The starting design is a 74-residue minibinder that rests its second and third helices against a bacterial DUF4276 family protein.

Target: MIRAAVEGIVDEAVVRRLIRQSGAKPDTVFGKQGKDHLLKQLRAYNEAGKRYPWIILMDLDRDDECAPCFRSKYLPHPAPLLCFRIAVREVEAWLLADRKHFAKFLHVPESRMPFKPDELDDPKQTVVDIARRSRSRAIRQDLVPNPLSGRRTGPAYASRLIEFIESIDVGWRPDVASESSDSLRRCVDRLTQLVDAVRQGDA

Starting binder: QLSPEEIEMFKESFEKFAEETEIKDDPELAEELEELFFEDASEENLQFLFFLMRDYGFDPSPPVMEAFHRHFHQ

A model of the two together, with the target as the first chain:
């Protein structure tokens, strides 16, 4: 089993899905209280990673130009069983990397989907902008904020993305998305290495 | 939601845990962990402390085990 710590509930769904895809079972997922809380806890999660397998998933956002730079700054000495990964620039880029299935889910033409999601400055805003042009009124209402609300996302944004992430047959395909997102591919590779190391060490 | 008495039991368990592991050999880390777990003593932080102790193979006292089961349905 693998434990995790993440920034929010969408990130939780992503990390649970990736752990299952690696052939492991997700254990308790901690955090879900934003980036600052996760950074504060990071050294303690690292201590736990000396004895039990963990994945910590953070968004890069605007904090650094470089995911390796960010990792080295905040966790220069990762524990042997701790996998610290950064989504460039947010986990939404990993969803957008499955252009065909995410376009279908959002009820938009595939041609509206970006080709290089890791190069997006604001993947979350990109999802909202794409959803704004959806032919589905339900998608628009759920994902697009009321302009007067001051919010960045619609009232059911997280619920809708979790639905997409958790739908095995018609939803998000990490293997396909990995072909278009280097950030995701590296995360999947490192998570697979963690799972392999745990199985060899326990044998 | 944990009572002050329950929080004190966790704190005593942490102190014994730190003394019985390599954590005592890094006083700066031990101090950071204590602050993290007990400044606010949130349910999530105490749940994490419990898992950290279990991951090290440390057995919390029966009162701490009972408090954990009362508050964190497994």
């Amino acid at each position: 089993m693998i434990r995790a710590a993440v920034e929010g509930i969408v990130d939780e769904a992503v990390v649970r899905r990736l752990i299952r895809q690696s052939g492991a079972k997700p254990d308790t997922v901690f955090g879900k209280q934003g980036k600052d809380h996760l950074l504060k806890q990071l050294r303690a999660y690292n201590e736990a990673g000396k004895r039990y397998p963990w994945i910590i998933l953070m968004d890069l956002d605007r904090d650094d130009e470089c995911a390796p730079c960010f990792r080295s700054k905040y966790l220069p000495h990762p524990a042997p069983l701790l996998c610290f990964r950064i989504a460039v620039r947010e986990v939404e880029a990993w969803l957008l990397a499955d252009r065909k299935h995410f376009a279908k889910f959002l009820h938009v033409p595939e041609s509206r989907m970006p080709f290089k999601p890791d190069e997006l400055d604001d993947p979350k805003q990109t999802v909202v902008d794409i959803a704004r042009r959806s032919r589905s009124r339900a998608i628009r209402q759920d994902l697009v904020p009321n302009p007067l609300s001051g919010r960045r996302t619609g009232p059911a944004y997280a619920s809708r993305l979790i639905e997409f992430i958790e739908s095995i047959d018609v939803g998000w395909r990490p293997d396909v998305a990995s072909e278009s997102s280097d950030s995701l591919r590296r995360c999947v590779d490192r998570l697979t290495q963690l799972v392999d190391a745990v199985r060899q060490g326990d044998a | 939601q944990l009572s002050p008495e329950e929080i004190e039991m966790f704190k005593e368990s942490f102190e014994k845990f730190a003394e019985e592991t390599e954590i005592k050999d890094d006083p700066e880390l031990a101090e950071e962990l204590e602050e993290l777990f007990f400044e606010d003593a949130s349910e999530e932080n105490l749940q994490f402390l419990f898992f950290l102790m279990r991951d090290y193979g440390f057995d919390p006292s029966p009162p701490v085990m009972e408090a954990f089961h009362r508050h964190f349905h497994q």

Helix 3 lays F48 and F51 across a largely hydrophobic patch around target F30, with E44 making hydrogen bonds at one end and D55 a salt bridge at the other. Leucines from helix 2 line the target helix carrying Q41, A44 and E47. All structures and binding effects here come from computation, not experiment. Each trial edits the parent, the best design so far.

## Trial 1: D55->T

Problem: Binder D55, in helix 3, forms a salt bridge with target R3 and touches target Y52. Is D55->T predicted to bind better or worse than the parent?

Solution: Worse; predicted binding drops. Threonine touches target R51 instead, and binder F51 shifts from target F30 toward Y52 and W54. Losing the charge pair is the likely cost.

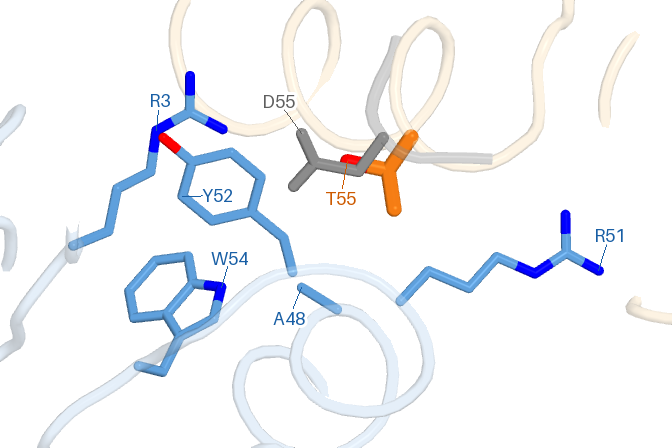
D55->T, with the old side chain gray, the new one orange, and target residues including R3, R51 and Y52 blue. Throughout, dashed lines are the polar contacts of just the one model drawn; the discussion ignores those that don't recur across predictions.

## Trial 2: F51->H

Problem: Binder F51, in helix 3, lies against target R3, T28 and F30. Should F51->H go into affinity maturation?

Solution: No; it seems to undermine modelled binding. Histidine retains only target R3, suggesting that a smaller, more polar ring covers this surface poorly.

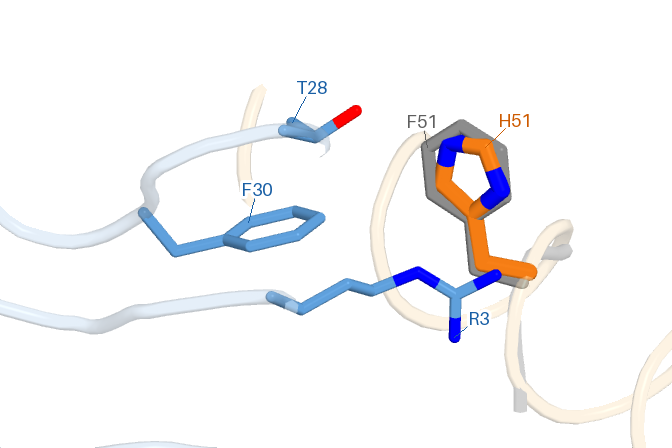
F51->H beside target R3, T28 and F30.

## Trial 3: F48->L

Problem: Binder F48, in helix 3, contacts target F30, A44, Y45, A48 and W54. Does F48->L show enhanced predicted affinity?

Solution: Yes, enhanced, and the edit is carried forward. Leucine keeps the target aromatics and leaves the alanines. Binder L36 gains target A44, while binder L29 loses target E47. A smaller hydrophobe may let the helices settle more comfortably.

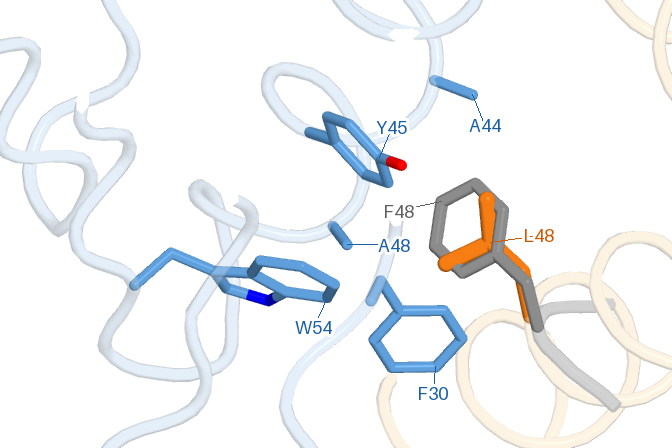
F48->L among target F30, A44, Y45, A48 and W54.

## Trial 4: S42->D

Problem: Binder S42, in the loop before helix 3, has no consistent target contact. Is S42->D a favourable change for binding?

Solution: No, it is predicted to be unfavourable. Aspartate only grazes target Q33 and H37, and binder L36 loses target A44. These contacts offer no clear explanation.

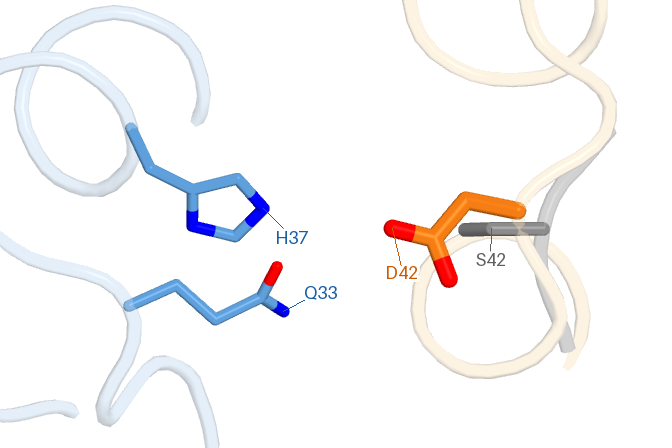
S42->D near target Q33 and H37.

## Trial 5: F51->H

Problem: With L48 in the parent, binder F51 still meets target R3, T28 and F30. Is F51->H likely to hurt the interaction here?

Solution: Yes, and the predicted loss is large. Histidine hydrogen-bonds to target R3 and touches F30, but loses T28. The new bond apparently cannot replace phenylalanine's broad nonpolar face.

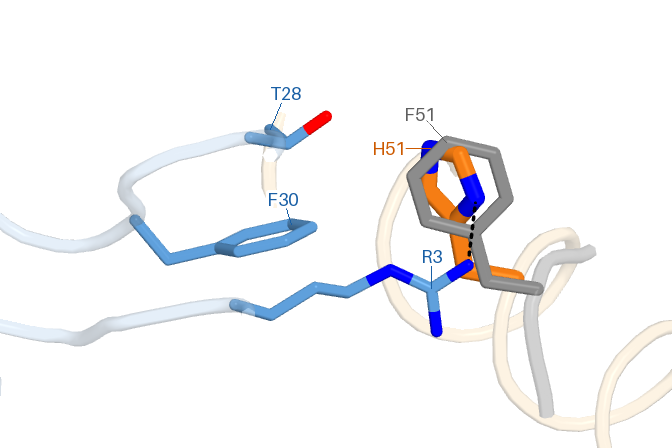
F51->H with target R3, T28 and F30.

## Trial 6: L36->E

Problem: Binder L36, in helix 2, rests on target Q41 and A44. Would L36->E make the complex more or less stable?

Solution: Less stable, as modelled. Glutamate trades that packing for a hydrogen bond to the backbone of target A44, a residue binder F37 now touches. Partly burying a charge probably costs more than the bond returns.

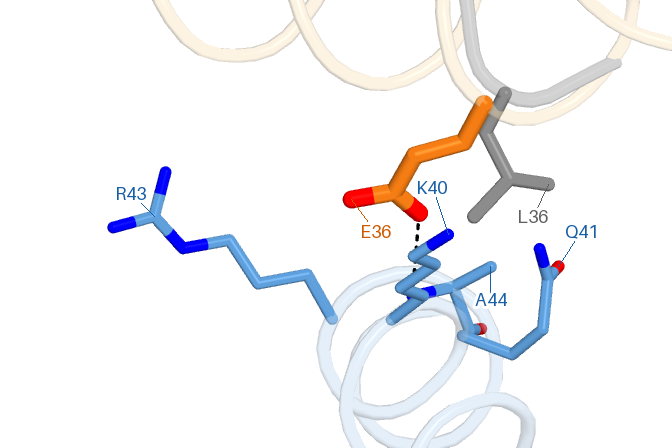
L36->E beside target K40, Q41, R43 and A44.

## Trial 7: D55->S

Problem: Binder D55 pairs with target R3 and leans on target Y52. Would a D55->S variant bind better or worse than the parent?

Solution: Worse; computed binding falls. Serine loses both partners and merely brushes target R51, while binder L36 loses target A44. As with threonine, a neutral hydroxyl seems a poor substitute for the carboxylate.

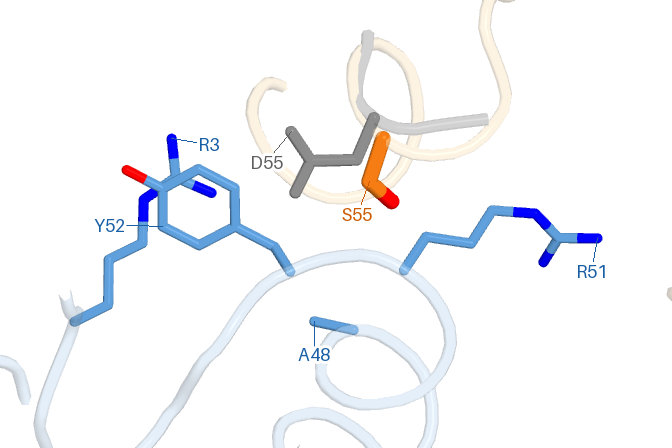
D55->S near target R3, R51 and Y52.

## Trial 8: F51->T

Problem: The ring of binder F51 spans target R3, T28 and F30. Does F51->T belong in an affinity-maturation round?

Solution: No; it is expected to weaken binding. Threonine reaches target R3 and F30 but not T28, and target A44 now meets binder L48 rather than L36. The short side chain probably covers too little surface.

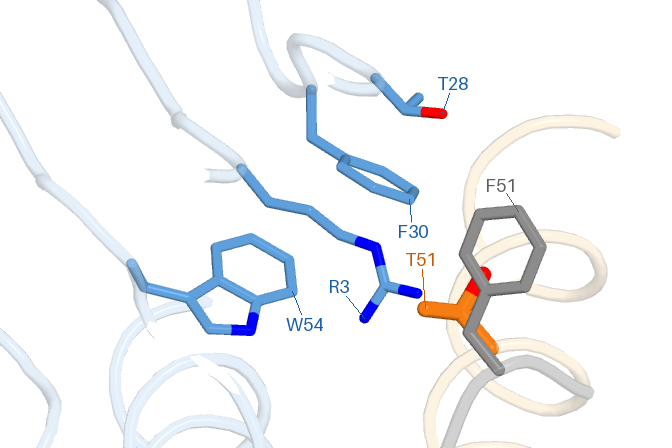
F51->T with target R3, T28, F30 and W54.

## Trial 9: E44->R

Problem: Binder E44, in helix 3, touches target F30 and hydrogen-bonds to target Q33, H37 and the G31 backbone. Does E44->R enhance affinity over the parent?

Solution: No, predicted affinity is greatly diminished. The binder cannot be placed reliably, so its new contacts are unknown. Arginine's length or positive charge may not suit this site, and its side chain cannot accept hydrogen bonds as glutamate does.

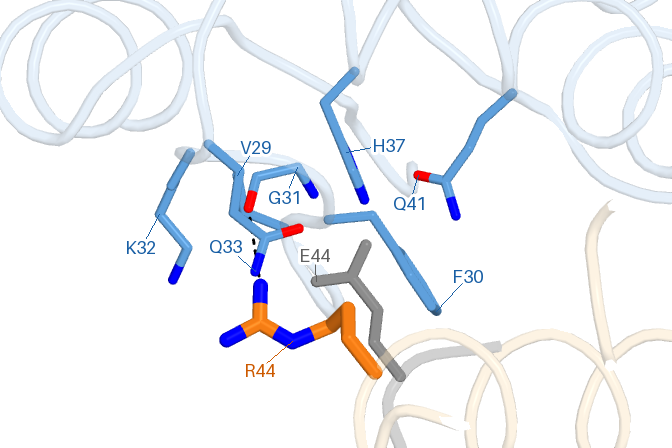
E44->R with target F30, G31, Q33 and H37.

## Trial 10: L33->K

Problem: Binder L33, in helix 2, sits against target A44. Is L33->K favourable for binding?

Solution: No, the prediction is unfavourable. Lysine forms a salt bridge with target E47 but approaches the positive target K50. Contacts rearrange elsewhere, and binder E22 loses its salt bridge to target R51. Repulsion and disturbed packing plausibly outweigh the new pair.

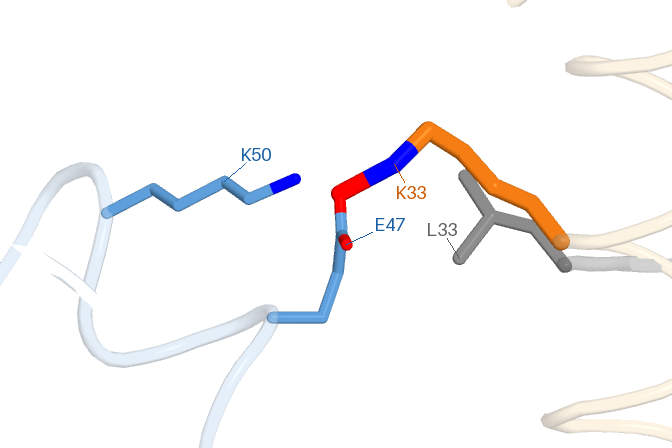
L33->K near target E47 and K50, with the old binder overlaid on the new pose.

## Trial 11: F51->E

Problem: Binder F51 touches the target's positive R3 as well as T28 and F30. Is F51->E likely to hurt the interaction?

Solution: Yes, it is predicted to hurt. This is despite a salt bridge to target R3, a hydrogen bond to T28 and continued contact with F30. Those polar gains probably fail to repay dehydrating a charge and losing the ring.

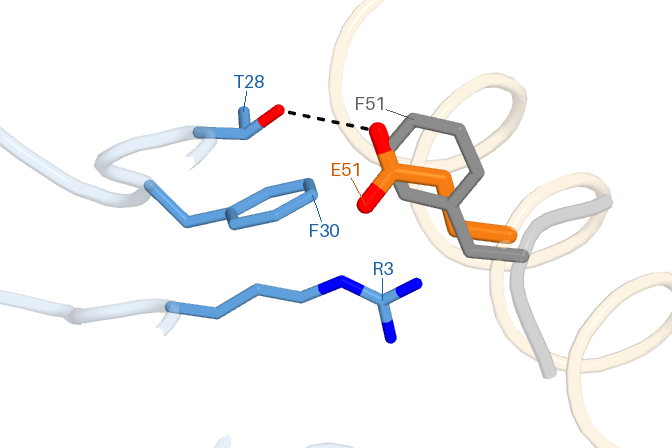
F51->E beside target R3, T28 and F30.

## Trial 12: E44->Q

Problem: Binder E44 lies on target F30 and hydrogen-bonds to target G31, Q33 and H37. With E44->Q, would the complex be more or less stable?

Solution: About equally stable in the model, so the parent stays. Glutamine keeps target F30 and the G31 backbone bond, but loses the bonds to Q33 and H37. Fit against that backbone seems to matter more than negative charge.

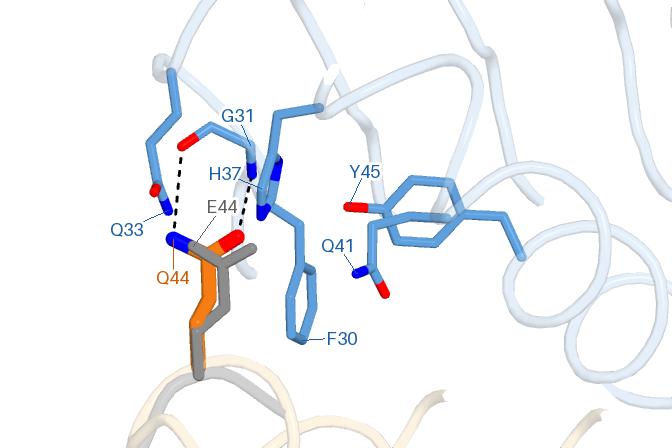
E44->Q among target F30, G31, Q33 and H37.

## Trial 13: Y56->M

Problem: Binder Y56, in helix 3, hydrogen-bonds to target E47 and lies against target R51. Does Y56->M bind better or worse than the parent?

Solution: Worse; predicted binding declines. Methionine loses the hydrogen bond and scarcely reaches target R51. Tyrosine's hydroxyl and ring may both contribute, though this trial cannot separate them.

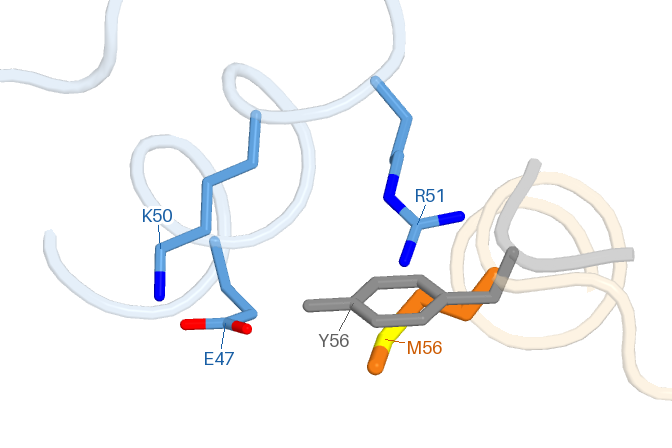
Y56->M near target E47, K50 and R51.

## Trial 14: L36->I

Problem: Binder L36 contacts target Q41 and A44 from helix 2. Should L36->I go into affinity maturation?

Solution: Yes; it seems to boost computed binding, and it joins L48 in the parent. Isoleucine keeps the same partners, and binder F37 gains target A44. That contact also appears with L36->E, so the benefit more likely involves a better-fitting nonpolar shape at position 36.

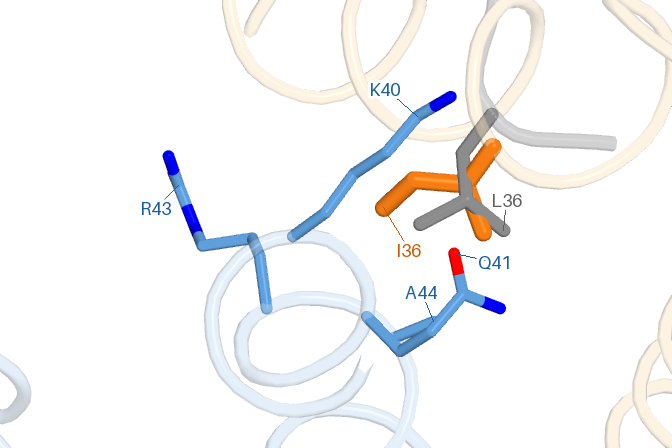
L36->I beside target K40, Q41, R43 and A44.

## Trial 15: F51->H

Problem: In the parent carrying I36 and L48, binder F51 covers target R3, T28 and F30. Does F51->H enhance affinity in this setting?

Solution: No, predicted affinity is diminished. Histidine hydrogen-bonds to target R3 but leaves T28 and F30. Binder Q47 picks up target F30, apparently without making up for the lost coverage.

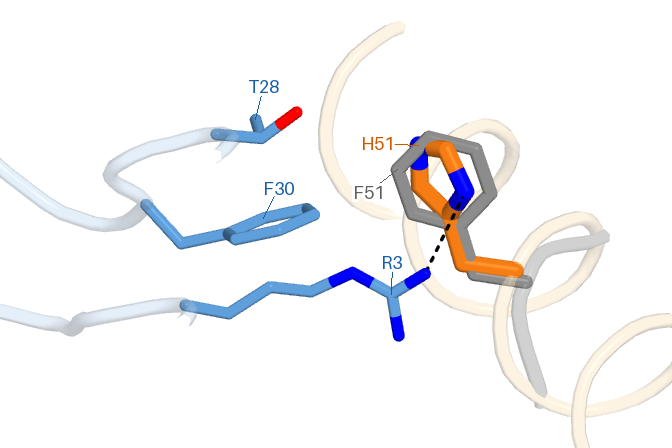
F51->H alongside target R3, T28 and F30.

## What this target wants

The best design carries F48->L and L36->I. It is predicted to bind far better than the start, with a confidently modelled interface.

Final binder: QLSPEEIEMFKESFEKFAEETEIKDDPELAEELEEIFFEDASEENLQLLFFLMRDYGFDPSPPVMEAFHRHFHQ

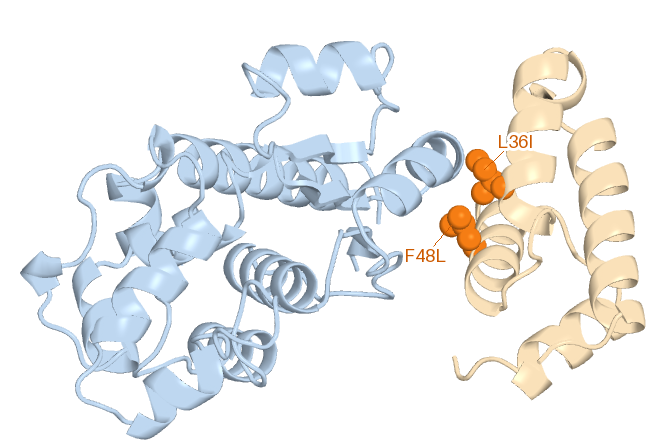
The final complex, with the target pale blue, the binder pale orange, and binder side chains I36 and L48 as orange spheres.

The predictions favour a well-fitted hydrophobic centre: leucine at binder position 48 against target F30, Y45 and W54, phenylalanine at 51 across target R3, T28 and F30, and leucine at 33 and isoleucine at 36 around target A44.

Around that centre they favour aspartate at binder position 55 for target R3, tyrosine at 56 for target E47 and R51, and glutamate or glutamine at 44 for the target G31 backbone.

They disfavour arginine at binder position 44, lysine at 33, glutamate at 36, aspartate at 42, small hydroxyl side chains at 55 and methionine at 56. Every polar replacement tried at 51 also fares worse, even when it adds a hydrogen bond or salt bridge.